# Swapping side chains on a minibinder for a winged helix-turn-helix regulator

A tyrosine stood out at the binding site, its ring offering a surface for packing and its hydroxyl a polar partner. It belonged to the target, a winged helix-turn-helix transcriptional regulator from Actinomycetota. Every structure here, and every gain, loss or lack of change, was computed rather than measured.

Target sequence: MYASRMVPSAVSARDRGPAAPSADVRTAKRGEKAADPGEDRGEVTYDNLTAMLRLVGLYRRRFADLVAQQSWAVESGVKPPTYGVLNVVGQRGSISQRELCDILGVHPSDMVEIMDIVEREGWVERKRDPDDRRRYQLTLTAAGRRTRARYDALAAEAEAQVLEPLSESERRTLLDLVAKVVSAQA

Starting binder, 70 residues: QPYSFFDIAFRFAKLLKKLIEELFRRIRRRRRRGGHRSEKELERFARLYRLFLEVDGSFFSYSYYYYLHQ

Modelled complex:
């Protein structure tokens, strides 16, 4: 069982909509609660994670919508991880399938499905590792590089739409701060 | 090499995944020790996890598990 399924039985989840406690009573009293980090740490953690996930989700939803409008994507039967695969393979030039799974956080069984698509479409070449028939070195073909460029354009459009409410300065600051945080994660 | 917006969003989602897994482990540990929080905490976690599965299906793996909850 993998991380994406770590809570299947502990969660009898029906999403009943956001809990909208009218206002945190302590917040209504002005900032005293914000200065006391120990009392509501769990609830603040949920709110912060929810906000961050919503931002990422807005981008991914817009990107997915744009991809779904592309005939080449619909006809190929691409799946959500496909762009990540093309992007990482292209950035690295050559990469094993195992390392690709690790980077993308894609379950190995799901990666098999994605690899079948990208090979069938002629976007990725794989060579079987002579020491282990389940290992591959992966590279983009010319068609794969062209397809990656199509994806890149859609990703840029999604970014522009999601970040439209921000000024140019605010966009730069946001992306720099997030990049700083994620780059520090070895 | 500077990261594209896609790369930043992807890496951030990966960090969020780790944080959510840690939160789940903490909740599970408390239940095993006989500590139990209200049903409201479980509901909040369930909503967070459902949102995470939506994002995860866009980046990492499919949320076929999400469809099986019907």
């Amino acid at each position: 069982m993998y991380a994406s399924r770590m809570v299947p039985s502990a969660v009898s989840a029906r999403d009943r909509g956001p809990a909208a406690p009218s206002a945190d009573v302590r917040t209504a009293k002005r900032g005293e609660k914000a200065a006391d980090p120990g009392e509501d740490r769990g609830e603040v953690t949920y709110d912060n994670l929810t906000a961050m996930l919503r931002l990422v989700g807005l981008y991914r939803r817009r990107f997915a919508d744009l991809v779904a409008q592309q005939s080449w994507a619909v006809e190929s039967g691409v799946k959500p991880p496909t762009y990540g695969v093309l992007n990482v393979v292209g950035q690295r030039g050559s990469i094993s399938q195992r390392e690709l799974c690790d980077i993308l956080g894609v379950h190995p069984s799901d990666m098999v499905e994605i690899m079948d698509i990208v090979e069938r479409e002629g976007w990725v070449e794989r060579k079987r590792d002579p020491d282990d028939r389940r290992r591959y070195q992966l590279t983009l073909t010319a068609a794969g590089r062209r397809t990656r460029a199509r994806y890149d354009a859609l990703a840029a459009e999604a970014e522009a739409q999601v970040l439209e409410p921000l000024s140019e300065s605010e966009r730069r600051t946001l992306l720099d701060l997030v990049a700083k945080v994620v780059s520090a994660q070895a | 090499q500077p990261y594209s917006f896609f790369d930043i969003a992807f890496r951030f989602a990966k960090l969020l995944k780790k944080l959510i897994e840690e939160l789940f482990r903490r909740i599970r540990r408390r239940r095993r020790r006989g500590g139990h929080r209200s049903e409201k905490e479980l509901e909040r976690f369930a909503r967070l996890y459902r949102l995470f599965l939506e994002v995860d299906g866009s980046f990492f793996s499919y949320s076929y598990y999400y469809y099986l909850h019907q």

The binder's first helix ran from that tyrosine, target Tyr59, past target Val56, Leu53 and Met52 to Tyr46, and its second helix returned alongside. Each round began from the working design, meaning the best one so far.

## Round 1: F6D

Binder Phe6, early in the first helix, lay against target Tyr59, Arg60, Tyr83, Gly84 and Asn87. With aspartate in its place, the modelled interaction got stronger, and the swap was kept.

Asp6 stayed against both tyrosines and hydrogen-bonded to Tyr59, while the binder shifted and its Ser58 left target Arg60. This fairly polar patch probably suited a small hydrogen-bond acceptor better than a phenyl ring.

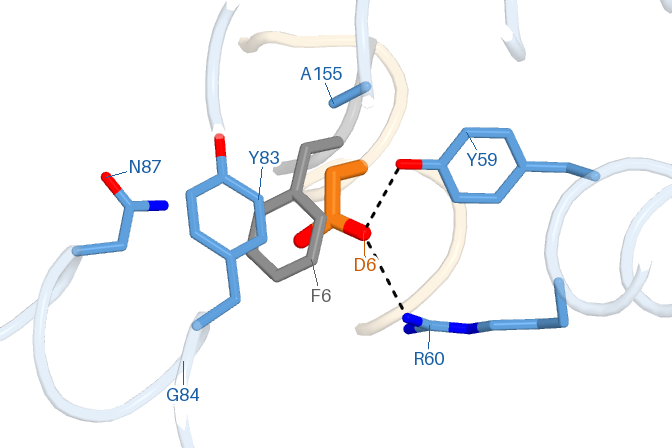
F6D near target Tyr59, Arg60 and Tyr83, with the old side chain gray, the new one orange and target residues blue. Here and below, any dashes link polar atoms that lie close in one sampled model; only those that persist from model to model count as bonds in the text.

## Round 2: L23E

Farther along the first helix, Leu23 touched target Thr45, Tyr46 and Leu49. Glutamate left predicted binding about the same and was not adopted. It hydrogen-bonded to Tyr46, but both it and binder Leu19 lost touch with Leu49, so a polar gain may have offset lost packing.

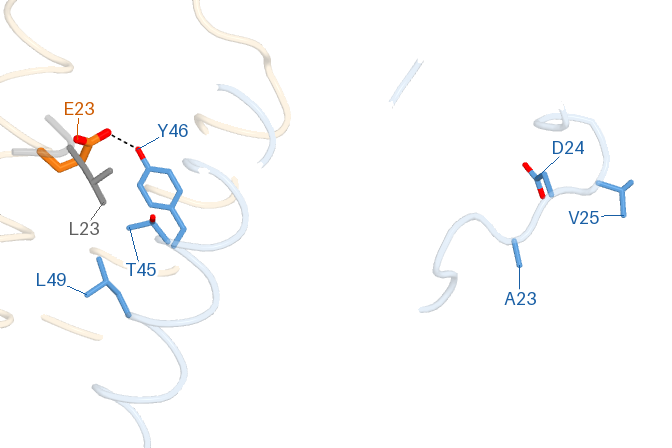
L23E beside target Thr45, Tyr46 and Leu49.

## Round 3: L15V

Leu15, midway along the first helix, rested on target Gln185. Valine made no clear difference to the prediction, so leucine stayed. The shorter side chain still reached Gln185, suggesting that the extra length mattered little.

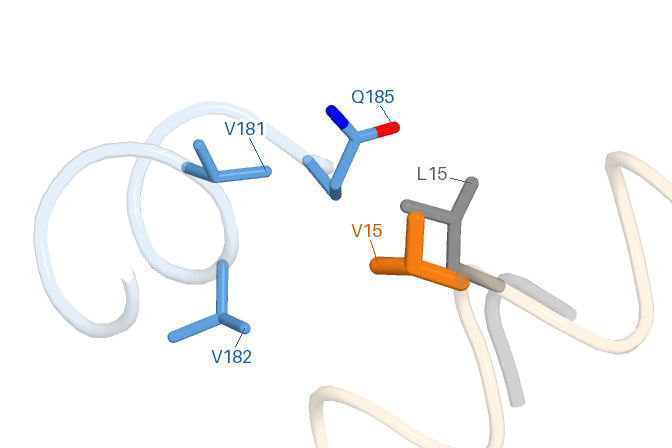
L15V with target Val181, Val182 and Gln185.

## Round 4: R29N

Arg29, late in the first helix, had no consistent partner on the target. The asparagine variant was a comparable predicted binder and was set aside. Asn29 found no partner either.

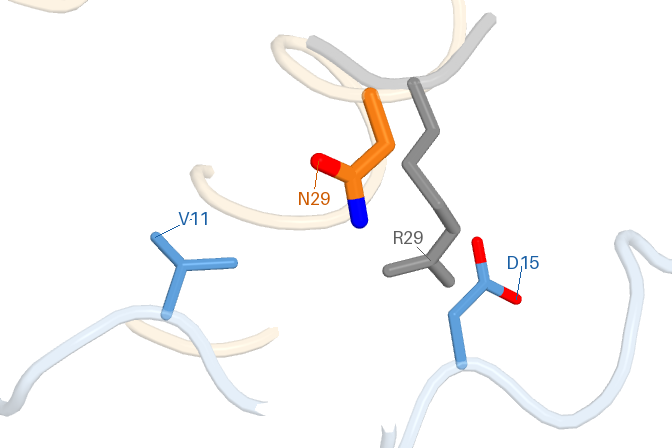
R29N near target Val11 and Asp15, with the old binder overlaid on the new pose.

## Round 5: A13L

Ala13 of the first helix only grazed target Val56. Predicted binding was far stronger with leucine, which entered the working design.

Leu13 itself merely brushed target Leu53 and Arg60, but the binder resettled and its Asp56 gained a backbone hydrogen bond to Arg60. The larger side chain may have filled spare room or helped seat the helices, though these light contacts did not explain so large a gain.

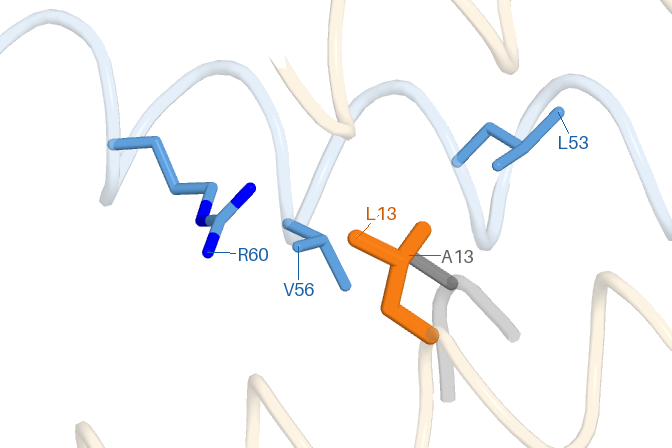
A13L among target Leu53, Val56 and Arg60.

## Round 6: F10R+F12L+I19 from leucine (L19I)

In the first helix, Phe10 touched target Leu104, Phe12 lay among target Met52, Val178 and Val182, and Leu19 met target Leu49. Together, F10R+F12L+L19I gave a better predicted binder, and all three were carried forward.

Arg10 retained Leu104 and hydrogen-bonded to the backbone of target Ile103. Leu12 held Met52 and Val182 while trading Val178 for Val56, and Ile19 remained on Leu49. Binder Lys14 gained a hydrogen bond to the backbone of target Asp102, while binder Asp56 lost its bond to Arg60. Long, basic side chains plausibly suited those backbone carbonyls, but no swap was tested alone, so none could take the credit.

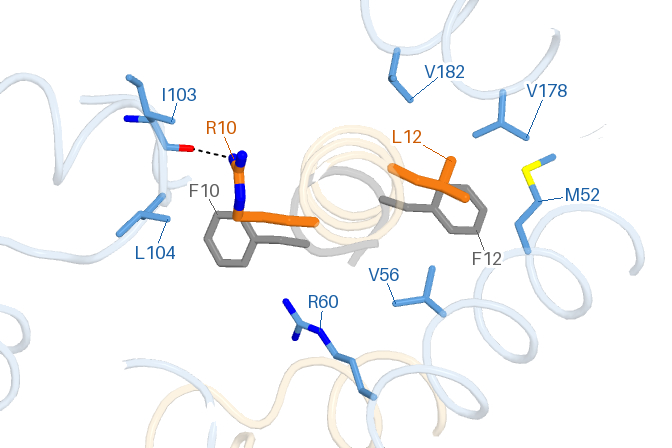
F12L and F10R with target Met52, Val56, Ile103, Leu104 and Val182.

## Round 7: V55F

Val55, in the second helix, sat against target Val56 and Gly57 and made a backbone hydrogen bond to target Arg60. Phenylalanine was predicted to weaken binding, and valine was retained.

The ring touched target Leu53, Val56, Gly57 and Arg60, but the hydrogen bond was gone. A glycine lets a neighboring helix approach closely, and the added bulk probably disturbed that fit.

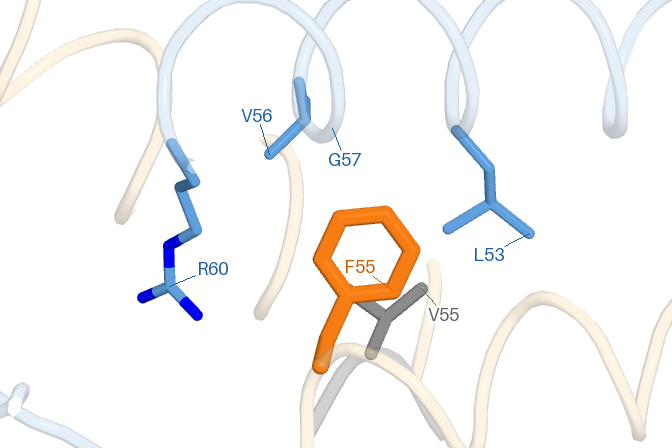
V55F against target Leu53, Val56, Gly57 and Arg60.

## Round 8: L48V

Leu48 of the second helix spanned target Tyr46, Leu49 and Leu53. The modelled interaction held level with valine, which was not kept. Val48 no longer reached Leu53, while binder Phe59 picked up target Pro81, perhaps in compensation.

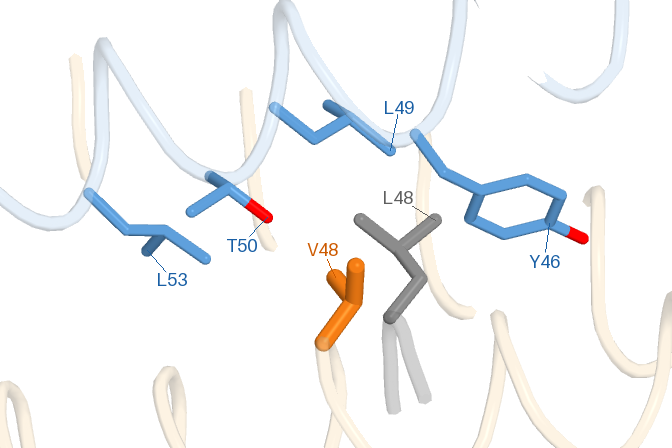
L48V with target Tyr46, Leu49 and Leu53.

## Round 9: F59R

In the working design, Phe59 occupied the loop after the second helix without a lasting target contact. Arginine neither strengthened nor weakened predicted binding appreciably and was dropped. It too stayed unengaged, the likely reason its charge mattered little.

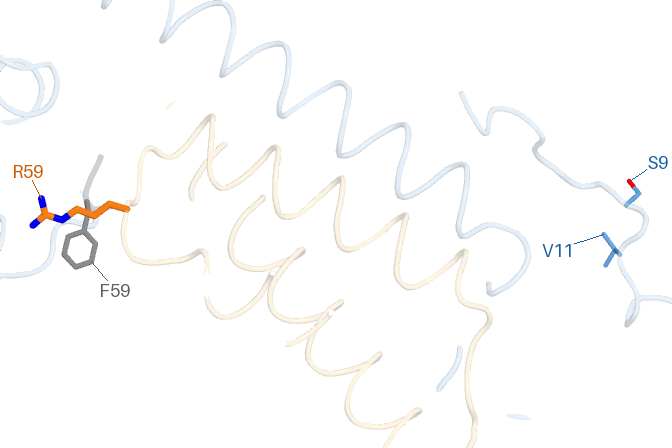
F59R near target Ser9 and Val11.

## Round 10: L23E

This swap returned in a design where binder Leu23 touched only target Tyr46. Predicted binding was again about the same, and leucine remained. Glu23 hydrogen-bonded to the tyrosine, but binder Glu41 lost Tyr46 and binder Leu48 lost target Leu53, apparently another even trade.

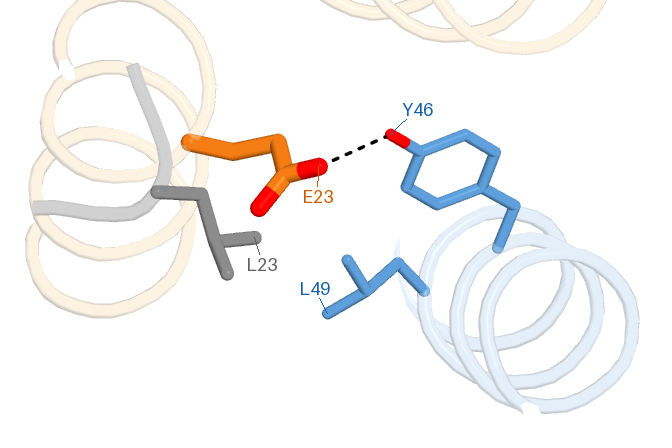
L23E beside target Tyr46 and Leu49.

## Round 11: R47S

Arg47, in the second helix, made no regular contact with the target. Serine gave a similar predicted binder and was passed over. Ser47 was equally detached, and a new salt bridge from binder Arg44 to target Asp47 brought no evident net benefit.

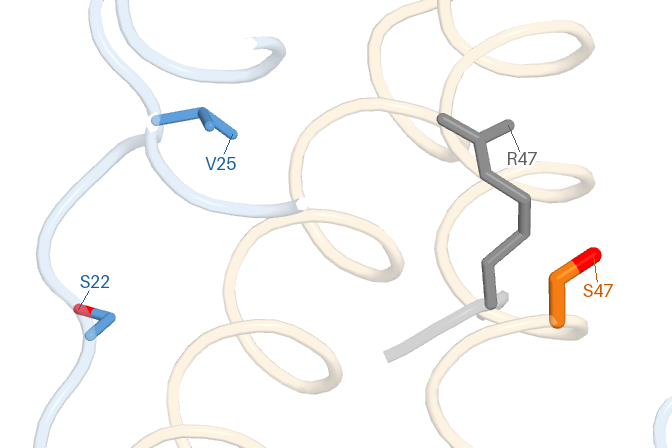
R47S near target Ser22 and Val25.

## Round 12: E22K

Glu22 of the first helix lay clear of the target. Reversing its charge left the modelled interaction much as it was, so glutamate stayed. Lys22 also lay clear. Elsewhere, binder Ala9 met target Val56 and binder Arg30 formed a salt bridge with target Asp36, to little apparent effect.

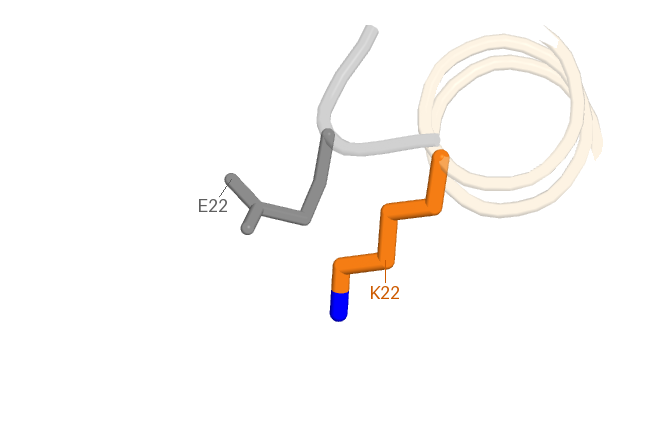
E22K, with no target residue near enough to draw.

## Round 13: Y3W

Tyr3, just before the first helix, skimmed target Ala179 and Ser183. Tryptophan was predicted to bind about equally well and was not taken up. Its larger ring settled onto Ala179, Val182 and Ser183, so fuller coverage of this edge seemed to add little.

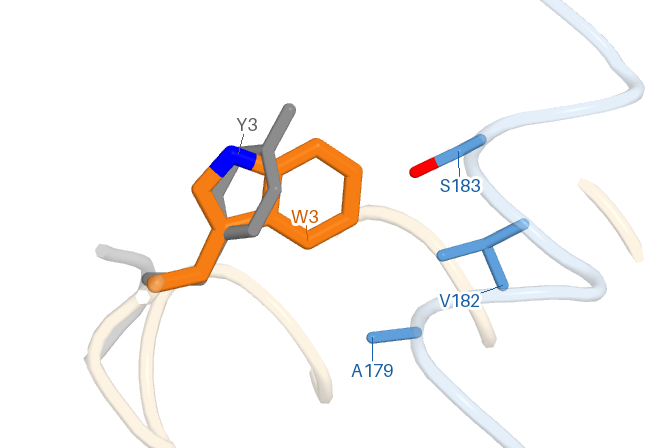
Y3W against target Ala179, Val182 and Ser183.

## Round 14: I8L

Ile8 in the first helix leaned on target Val178 and Ala179. With leucine, predicted binding hardly moved, and the working design stood. Leu8 exchanged Val178 for target Leu175, presumably an equivalent hydrophobic contact.

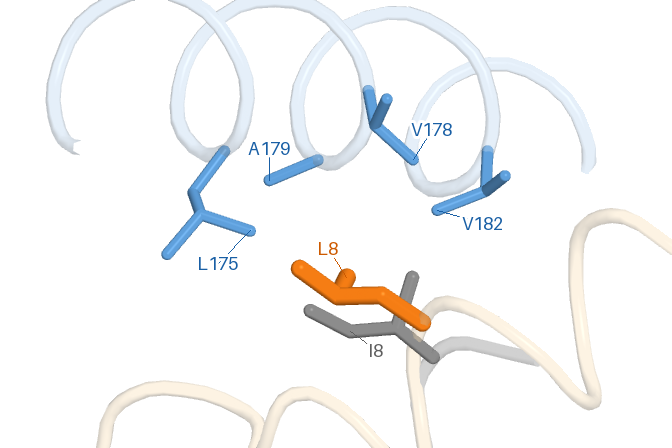
I8L with target Leu175, Val178 and Ala179.

## Round 15: I8L+L15V+L23E

Three earlier swaps came together at binder Ile8, which touched target Val178 and Ala179, Leu15, which touched Gln185, and Leu23, which touched Tyr46. The combination was no better or poorer as a predicted binder and was left behind.

Each new side chain repeated the contacts it had made alone. Binder Leu12, Glu41 and Leu48 lost target Val182, Tyr46 and Leu53, respectively. Nothing suggested that these individually neutral swaps reinforced one another.

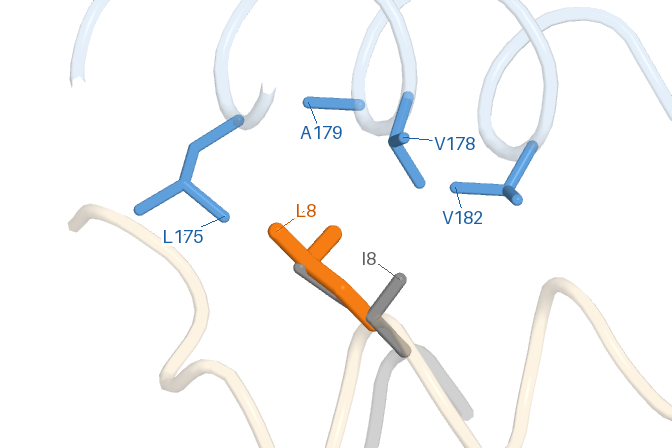
I8L, from the combined swap, near target Leu175, Val178, Ala179 and Val182.

## Round 16: A46I

Ala46 in the second helix had no persistent target contact. Isoleucine left predicted binding essentially unchanged and was not retained. The added hydrophobic bulk apparently found nothing on the target to settle against.

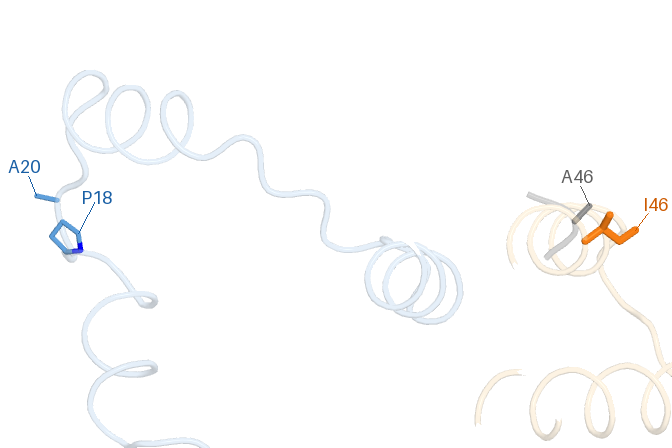
A46I near target Pro18 and Ala20.

## Round 17: F60M

Binder Phe60, in the loop after the second helix, lacked a stable partner on the target. The modelled interaction was about as strong with methionine, so phenylalanine stayed. Met60 reached target Pro81, a contact perhaps too peripheral to matter.

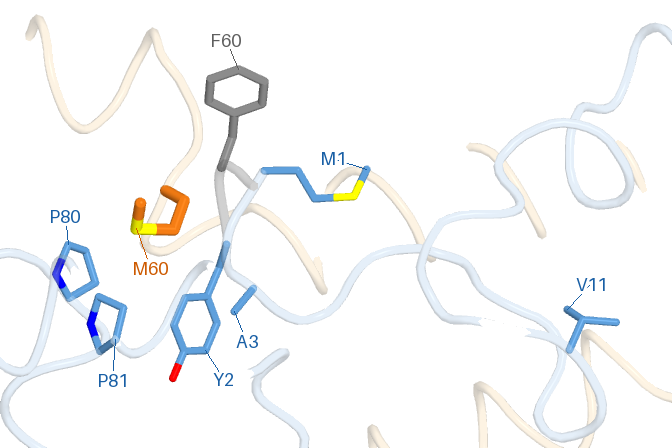
F60M with target Tyr2, Pro80 and Pro81.

## Round 18: F59W

Binder Phe59, still unengaged in that loop, became tryptophan. The result was an equivalent predicted binder, and the swap was not kept. Trp59 lay against target Arg60, Phe63, Ala64 and Pro80, and the contacts did not explain why this brought no gain.

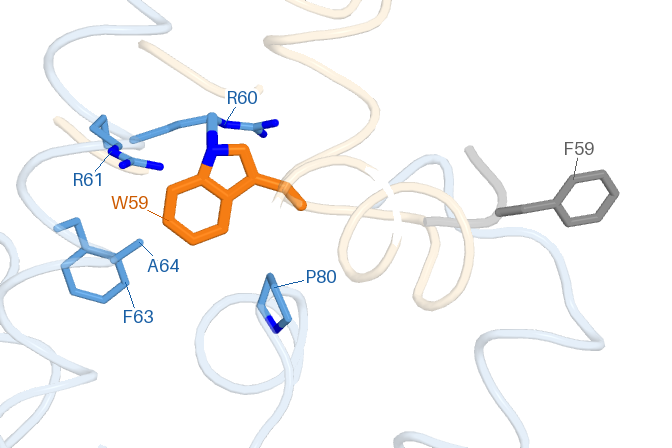
F59W near target Arg60, Phe63, Ala64 and Pro80, with the old binder overlaid on the new pose.

## The design with F6D+F10R+F12L+A13L+L19I

The working design from round 6 was the best overall, a far better predicted binder than the start, with a confidently modelled interface. The pose had shifted in every round, so contacts gained or lost far from a swap deserved cautious reading.

Final binder: QPYSFDDIARRLLKLLKKIIEELFRRIRRRRRRGGHRSEKELERFARLYRLFLEVDGSFFSYSYYYYLHQ

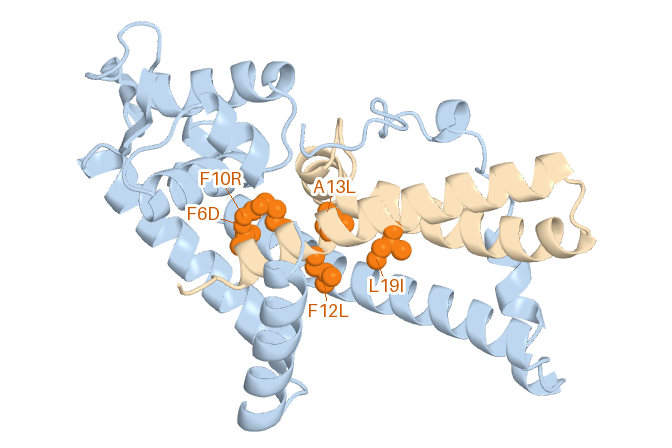
The final complex, with the target pale blue, the binder pale orange and the side chains changed by F6D+F10R+F12L+A13L+L19I as orange spheres.

## What the predictions favored

Along the binder's first helix, the predictions favored leucine over alanine at position 13, the largest step, and a small hydrogen-bond acceptor at 6, facing target Tyr59. As a set, they also favored arginine at 10, toward the backbone of target Ile103, with aliphatic side chains at 12 and 19.

Other binder positions carried the modelled interface without being improved. Hydrophobic Phe5 and Ile8 covered the target surface around Leu163, Leu175 and Val178, while binder Leu16, Leu48, Leu51 and Phe52 gathered on target Leu53. Among polar contacts, binder Asp7 bonded to target Asn87 and Gln91, and binder Arg44 paired with target Glu43. Of these, only 8 and 48 were varied, and both tolerated another aliphatic residue.

The swap to avoid was an aromatic ring at binder position 55, where the predictions preferred compact valine and its backbone hydrogen bond to target Arg60. Larger rings at binder positions 3 and 59, glutamate at 23 and charge changes away from the interface offered no predicted advantage.